The target is 5-carboxymethyl-2-hydroxymuconate isomerase.

Target sequence: MPHLSLEYSANLRGKVDFTELCLKLRDAVLGTGLFEIGAIRVRAFEASAWAVADALPENGFVDMSFRIGKGRSQEEKKRAGEAIFSTATNAMSRLLETQNFALSLEIREIESTLSWKKNAMHDRLRKQ

Starting nanobody, numbered sequentially along the chain: QVQLVESGGGLVQSGDSLRLSCTASGRISDLLFVGWYRQAPGKRRELVADIFNSGTTIYADSVKGRFTISRDNTKDTVYLQMNSLKPEDTAVYYCNAFSLPVPKNYWGKGTQVTVSS

Predicted structure:
């Protein structure tokens, strides 16, 4: 953790570069100063079947779920959420100007006693 | 590249007000956020307040209701209005900003705020 997952409707192919978006979101998470770089993971999942609102074929979505460890204040979590959401809204501003797009973000905290981790990137990145 | 210059620090008495300014050499509307950190001797640097390009503001619990962050895009300047100052607010205050799509953190040199009893 921190892990950011994006789920998106397949009709957004060619409208959003999701690889580039994941890179921008990783940078925004790092820029908060709240998370160590080696722990950051951002990934996108394509929904091959979806129904949004009134079910028009042009309706699309990006839902974001951010999982983090406990111990941060409400204000720190809000900083992270705002950084992620502002980055996403800027990157998808053309979609947000339509009447057929929904964007959301939620933050979830993970119980520390139910989390197992081995991450070799920490050792490599801490030596830089 | 963006340079951040803080001003407005000084020595004041408990209960006084002070306004810090952070002026950017580039457009602040191009920054994801601009904010203020502070560091007292022997303590960790802590977030004080942020303002995001969305207009959303965030405050540390210790300053809520006393400090207000704002921006003036025409002057490329972010302000921190600090009211009801306490000796515990004594610190060096640093302006911090982050840019995208080219990711870069920017830090000012800091300005001293000292609050005497």
């Amino acid at each position: 953790m921190p892990h950011l997952s994006l789920e998106y409707s397949a009709n957004l192919r060619g409208k959003v570069d999701f690889t580039e978006l994941c890179l921008k979101l990783r940078d925004a998470v790092l820029g908060t100063g709240l998370f160590e770089i080696g722990a950051i993971r951002v990934r996108a999942f394509e929904a091959s079947a979806w129904a949004v609102a009134d079910a028009l074929p042009e309706n699309g979505f990006v839902d974001m779920s951010f999982r983090i460890g406990k111990g941060r204040s409400q204000e720190e979590k809000k900083r992270a959420g705002e950084a992620i959401f502002s980055t996403a809204t800027n990157a998808m501003s053309r979609l947000l100007e339509t009447q057929n797009f929904a964007l959301s973000l939620e933050i979830r905290e993970i119980e520390s006693t139910l989390s197992w981790k081995k991450n070799a990137m920490h050792d490599r990145l801490r030596k830089q | 590249q963006v340079q951040l210059v803080e001003s407005g620090g000084g020595l004041v008495q408990s209960g006084d007000s002070l306004r810090l300014s952070c002026t950017a050499s580039g457009r602040i509307s191009d920054l994801l956020f601009v904010g203020w950190y502070r560091q007292a001797p022997g303590k960790r640097r802590e977030l004080v307040a942020d303002i995001f390009n969305s207009g959303t503001t965030i405050y540390a619990d210790s300053v809520k209701g006393r400090f207000t962050i704002s921006r003036d895009n025409t002057k490329d300047t972010v302000y921190l209005q600090m009211n009801s100052l306490k000796p515990e607010d004594t610190a060096v205050y640093y302006c911090n900003a982050f840019s995208l799509p080219v990711p870069k953190n920017y830090w000012g040199k800091g300005t001293q705020v000292t609050v005497s009893s």

All structures and outcomes here were computed by comparing modelled complexes, and none was measured.

## Round 1: T56S + P103V

The first round made two swaps in the starting nanobody. T56, in CDR2, lay against the target's E82 and hydrogen-bonded to it, while P103, in CDR3, rested on the target's D27.

The variant was a far poorer predicted binder, and the starting design remained the current lead. No reliable pose emerged, so there were no new contacts to read. Serine keeps threonine's hydroxyl but lacks its methyl group, and valine frees a backbone that proline restrains. Either change could have mattered, and this round could not separate them.

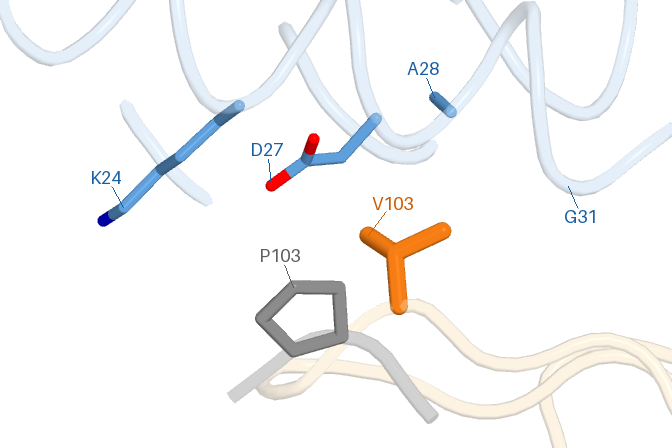
P103V beside target residues K24, D27, A28 and G31, with the old side chain in gray, the new one in orange and the target's residues in blue. Only one of the repeated predictions is pictured each time, with dashes for its possible hydrogen bonds; the text follows the consensus of the predictions, so the two can differ.

## Round 2: D50E + F52L

Both swaps fell in CDR2. D50 formed a salt bridge with the target's R79, and the ring of F52 covered R79, E82 and A83 on the same target helix.

Together they gave a much poorer predicted binder, which could not be placed on the target with confidence and was dropped. Both look conservative, but glutamate carries its charge one carbon farther out, and leucine lacks a flat aromatic face. The fit around R79 may depend on reach and shape as well as on charge and hydrophobicity.

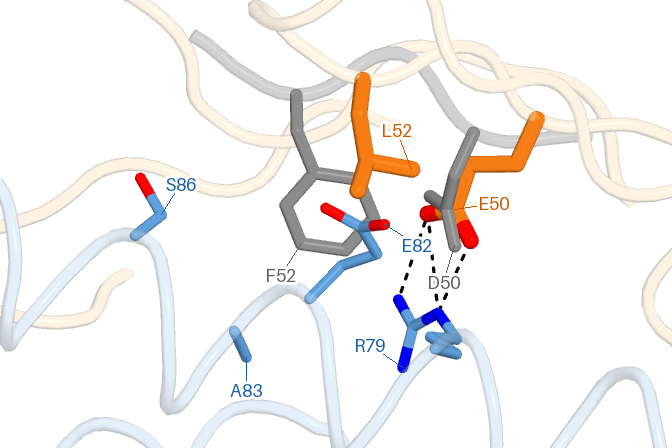
D50E and F52L near target residues R79, E82, A83 and S86.

## Round 3: L100Q

L100, in CDR3, made a nonpolar contact with the target's T87. The swap put a polar amide in its place.

This design was a better predicted binder and became the current lead. Q100 hydrogen-bonded to T87, offering a polar partner that leucine could not, which plausibly helped.

The rest of the interface also adjusted. The binder's F33 gained contact with the target's T32, L47 with E75, and F98 with A28. Meanwhile, the binder's Y37 lost its hydrogen bond to R79, I58 lost contact with that arginine, and K64 lost its salt bridge to E75. The gain may therefore reflect the overall seating as well as the new bond.

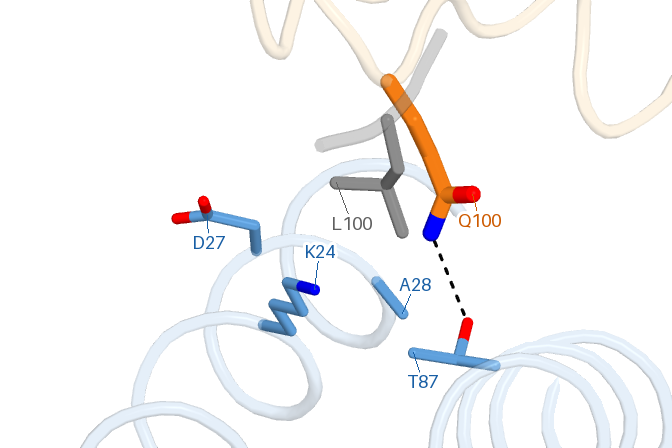
L100Q with target residues K24, D27, A28 and T87.

## Round 4: F33Q

In the current lead, F33 of CDR1 lay across the target's G31, T32 and R79. It was swapped for glutamine.

The result was a far poorer predicted binder with no dependable pose, so F33 stayed. Glycine leaves the target's backbone exposed, and arginine offers a long stem and a flat charged head. An aromatic ring can lie against all of these, whereas a flexible amide probably could not cover the same surface.

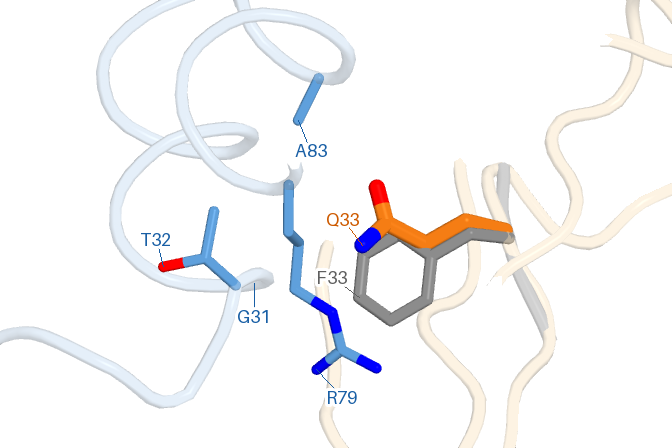
F33Q, with the variant laid onto the earlier design's pose, near target residues G31, T32, R79 and A83.

## Round 5: N53D

N53, in CDR2, had no consistent contact with the target. Aspartate is nearly the same shape but carries a negative charge.

The swap made the nanobody a better predicted binder, and it joined L100Q in the current lead. D53 formed a hydrogen bond with the target's N90. A carboxylate is a strong acceptor for an asparagine's amide hydrogens, so the likely benefit was a new polar contact at the edge of the site with no added bulk.

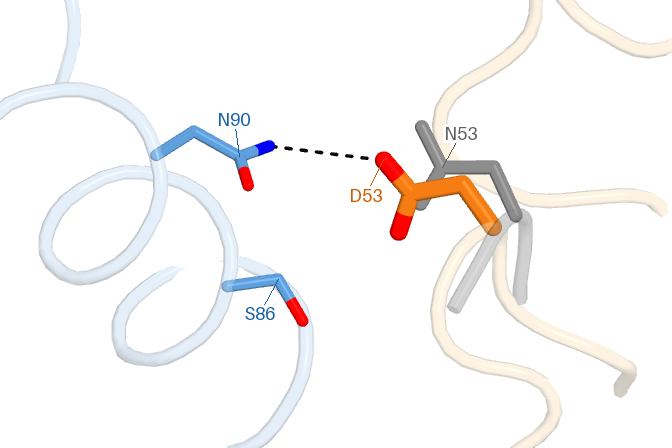
N53D next to target residues S86 and N90.

## Round 6: N96G

At the base of CDR3, N96 hydrogen-bonded to the target's R79 in the current lead. Glycine removed its side chain altogether.

The variant was about as good a predicted binder as the lead, and the swap was not kept. G96 made no lasting contact, but the binder's Y37 regained a hydrogen bond to R79 and D50 pressed closer against that arginine. F33 lost contact with the target's T32, and L47 with E75 and E76. The arginine's other partners apparently made up for the missing bond.

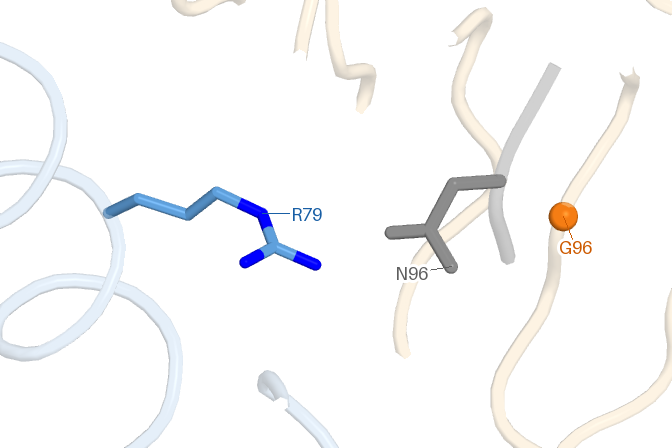
N96G and the target's R79.

## Round 7: F52L + N96L

This round placed leucine at two binder positions bordering the target's R79. F52 lay over R79, E82 and A83, and N96 hydrogen-bonded to the arginine.

A far poorer predicted binder resulted, with no trustworthy pose, and the current lead was unchanged. Round 6 suggested that the N96 bond was dispensable, and F52L had now appeared in two large setbacks, so suspicion fell on the lost ring. Still, F52L was not tested alone, and leucine at 96 could have crowded R79 in a way that glycine did not.

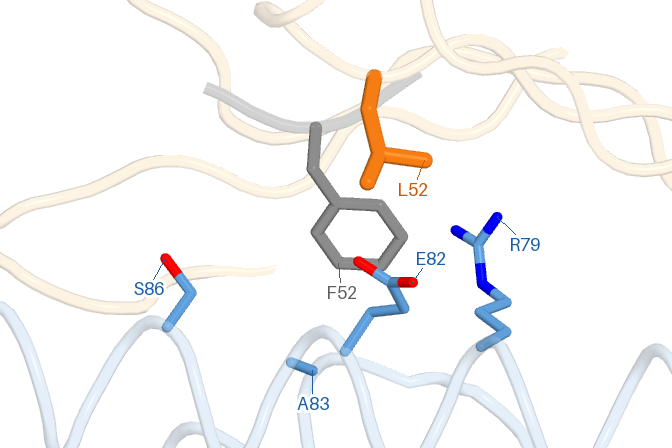
F52L among target residues R79, E82, A83 and S86.

## Round 8: D53E

The binder's D53 accepted a hydrogen bond from the target's N90. This swap lengthened the side chain by one carbon and kept its charge.

The variant came out as a similar predicted binder, so the lead retained aspartate. E53 made the same hydrogen bond to N90. This edge of the interface seemed to have room for either length, provided a carboxylate could reach the target.

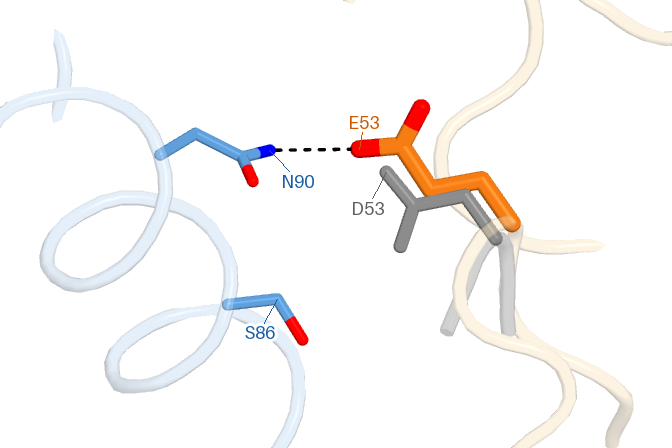
D53E alongside target residues S86 and N90.

## Round 9: F33D

The binder's F33, which covered the target's G31, T32 and R79, was this time swapped for aspartate.

That made a much poorer predicted binder, and it was discarded. No convincing arrangement of the complex was found. An acid beside R79 might look attractive, but the arginine already had a salt bridge to the binder's D50, and burying another carboxylate costs it contact with water. Together with F33Q, the result suggested that this position needs a broad nonpolar surface.

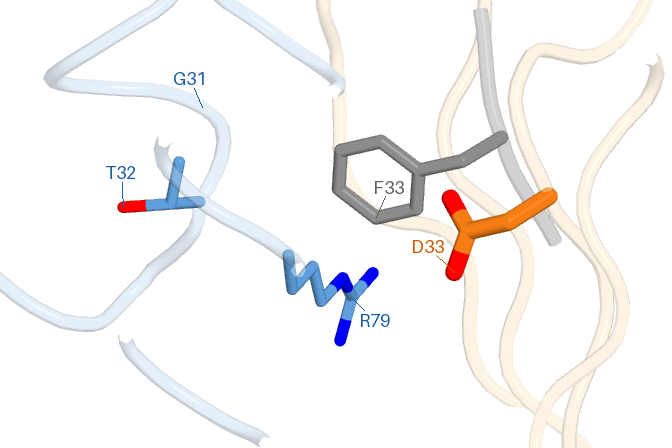
F33D facing target residues G31, T32 and R79.

## Round 10: I58P

I58, at the end of CDR2, sat against the target's E75 and K78. It was replaced with proline.

The design was a far poorer predicted binder than the current lead and was not carried forward. P58 touched K78 but no longer E75. Elsewhere, the binder's L32 gained contact with the target's E82 and S86, and D50 drew closer to R79. However, F33 came away from G31 and T32, and F52 from A83. Proline lacks a backbone amide hydrogen and fits poorly in a beta strand, so it may have distorted the binding face and unseated both rings.

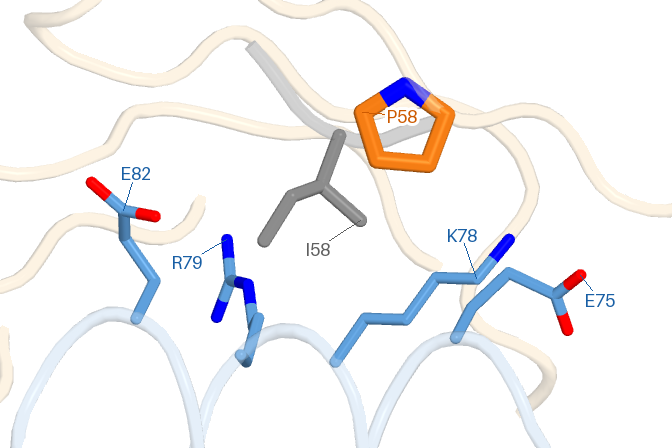
I58P with target residues E75, K78, R79 and E82.

## Round 11: V102L + P103V

These swaps altered neighbours in CDR3. V102 had no regular contact with the target, while P103 rested against the target's D27.

The pair produced a better predicted binder, and both swaps entered the current lead. L102 still made no consistent contact, and V103 lay against D27 as proline had. Over in CDR2, the binder's D53 gained a hydrogen bond to the target's S86.

The contacts at the edited positions did not explain the gain. A change in loop shape or flexibility is possible, but neither swap could be credited alone. Since P103V was accommodated here, T56S became the likelier cause of the loss in round 1, although the surrounding sequence differed.

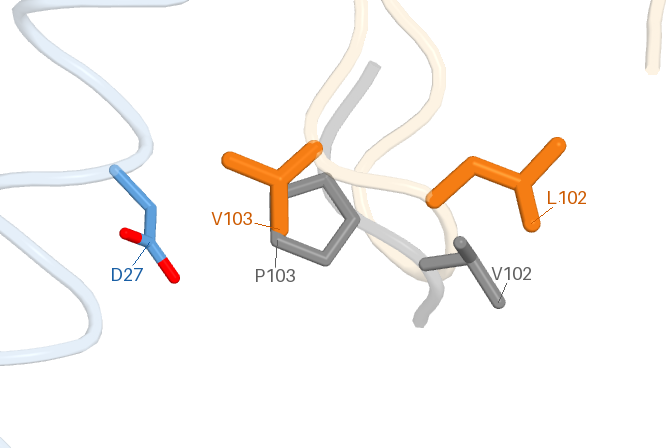
V102L and P103V near the target's D27.

## Round 12: P101A

P101, another CDR3 residue, did not consistently touch the target. Alanine took its place.

The variant was neither a better nor a poorer predicted binder to any clear degree, and the lead kept P101. A101 also stayed clear of the target. Proline's restraint on the backbone apparently mattered little at this point in the loop.

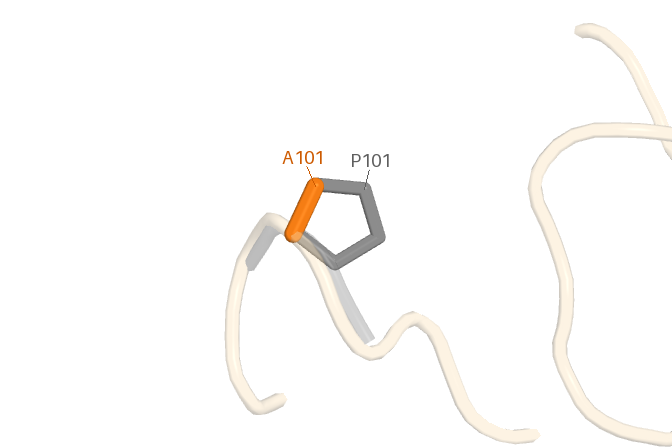
P101A, with no target residue close enough to be drawn.

## Round 13: I58N

The binder's I58 still leaned on the target's E75 and K78. This swap introduced asparagine, which is roughly similar in size but polar.

With N58, the nanobody was a much poorer predicted binder, so isoleucine remained. The new side chain only grazed the target's K78 and E82, and the binder's D53 lost its bond to S86. Although glutamate and lysine have charged tips, their stems are hydrocarbon. Isoleucine probably nestled against those stems in a way that an amide could not.

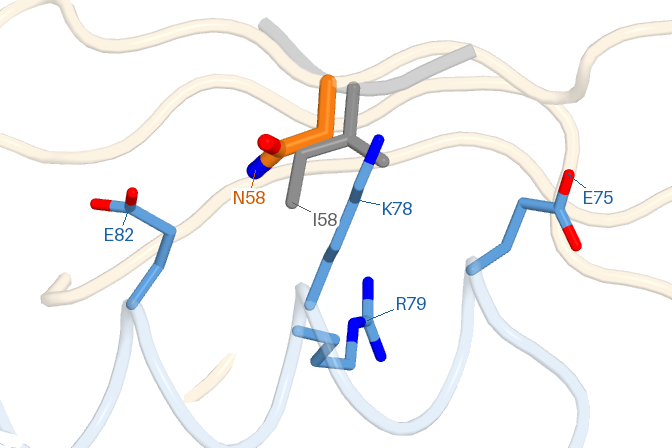
I58N beside target residues E75, K78, R79 and E82.

## Round 14: I58Y

Next, the same isoleucine, lying against the target's E75 and K78, was swapped for the larger, aromatic tyrosine.

The variant was a far poorer predicted binder and was set aside, although its local contacts looked richer. Y58 touched the target's E75, K78, R79 and E82 and hydrogen-bonded to the backbone of K78. The binder also gained hydrogen bonds from D53 to N90 and from S54 to E82, and a salt bridge from K64 to E75.

Against this, the binder's F33 lost contact with R79, and L47 with E75 and E76. The bulky ring may have wedged the nanobody away from its earlier seating. Extra contacts around a swap need not mean a better interface.

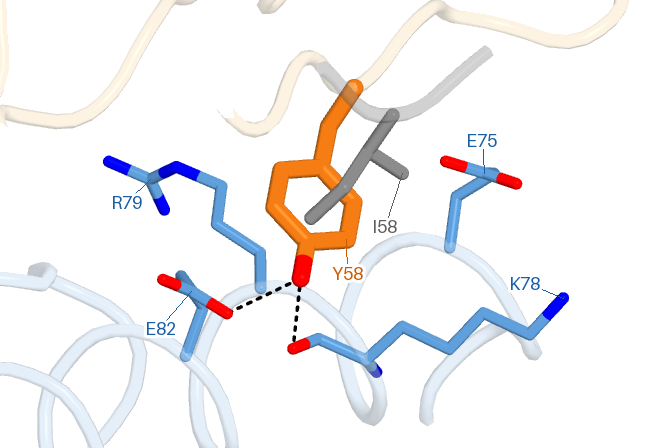
I58Y amid target residues E75, K78, R79 and E82.

## Round 15: T56S + Q100L

In the current lead, T56 both lay against and hydrogen-bonded to the target's E82, and Q100 hydrogen-bonded to the target's T87. The second swap restored the starting residue.

This combination was a poorer predicted binder, and neither swap was adopted. S56 only brushed E82. L100 touched the target's D27, A28 and T87 but could not form the hydrogen bond. The binder's Y37 and I58 gained contact with R79, and D53 bonded to N90.

Threonine's methyl group may both supply contact and orient its hydroxyl, which would fit round 1. However, Q100L undid an earlier gain and could have shared the blame.

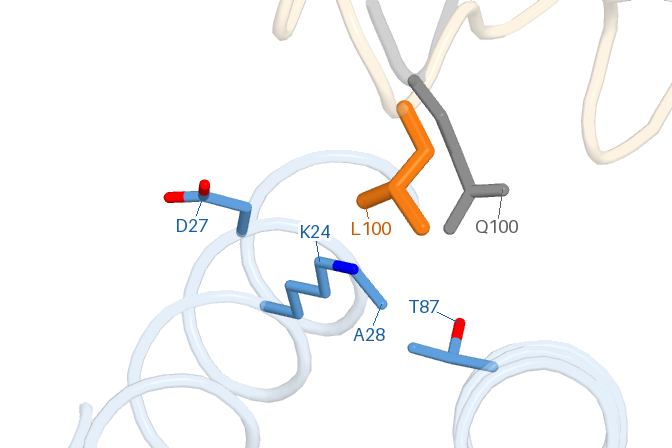
Q100L near target residues K24, D27, A28 and T87.

## Round 16: I58V + Q100L

Here the binder's I58, which contacted the target's E75 and K78, was shortened to valine. Q100, bonded to the target's T87, again became leucine.

The variant was a comparable predicted binder and did not replace the current lead. V58 preserved the contacts with E75 and K78, and L100 again touched D27, A28 and T87. The binder's Y37 met R79 and D53 bonded to N90, while T56 lost its hydrogen bond to E82.

Unlike proline, asparagine and tyrosine, valine shares isoleucine's compact, beta-branched, nonpolar character, which probably explains why it was tolerated. The result also hinted that Q100 mattered less in this background and that T56S drove the loss in round 15, though the two swaps here could have offset each other.

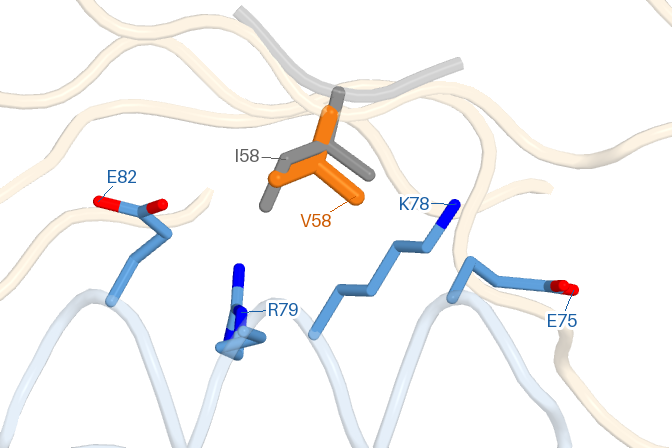
I58V against target residues E75, K78, R79 and E82.

## What the predictions favor

The best design overall was the lead from round 11, carrying N53D + L100Q + V102L + P103V. It was a far better predicted binder than the starting nanobody, with a confidently modelled interface.

Final sequence: QVQLVESGGGLVQSGDSLRLSCTASGRISDLLFVGWYRQAPGKRRELVADIFDSGTTIYADSVKGRFTISRDNTKDTVYLQMNSLKPEDTAVYYCNAFSQPLVKNYWGKGTQVTVSS

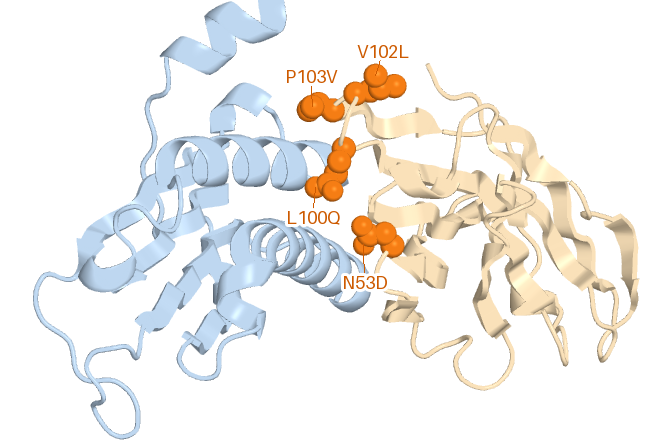
The whole final complex, with the target in pale blue, the binder in pale orange and the side chains that differ from the start as orange spheres.

The modelled site was mostly helical and centred on the target's R79, which was surrounded by the binder's F33, L47, D50, F52 and N96. The predictions favor an aromatic ring at binder position 33, covering the target's G31, T32 and R79. They also support keeping F52 and the D50 salt bridge, although these were changed only in combination. N96 appeared dispensable.

Along the same target helix, the predictions favor isoleucine, or possibly valine, at binder position 58 against E75 and K78, and probably threonine at 56 against E82. Toward the edge, they favor either acid at 53, within reach of the target's S86 or N90. Glutamine at 100 suited T87, though its advantage depended on context. The binder's L102 and V103 were favored as a pair, with V103 and F98 resting on the target's D27.

The changes to avoid, by these predictions, are glutamine or aspartate at binder position 33 and proline, asparagine or tyrosine at 58, with caution also warranted for leucine at 52, glutamate at 50 and serine at 56. The predictions favor preserving the close fit around R79 while adding polar partners and adjusting loops at the rim.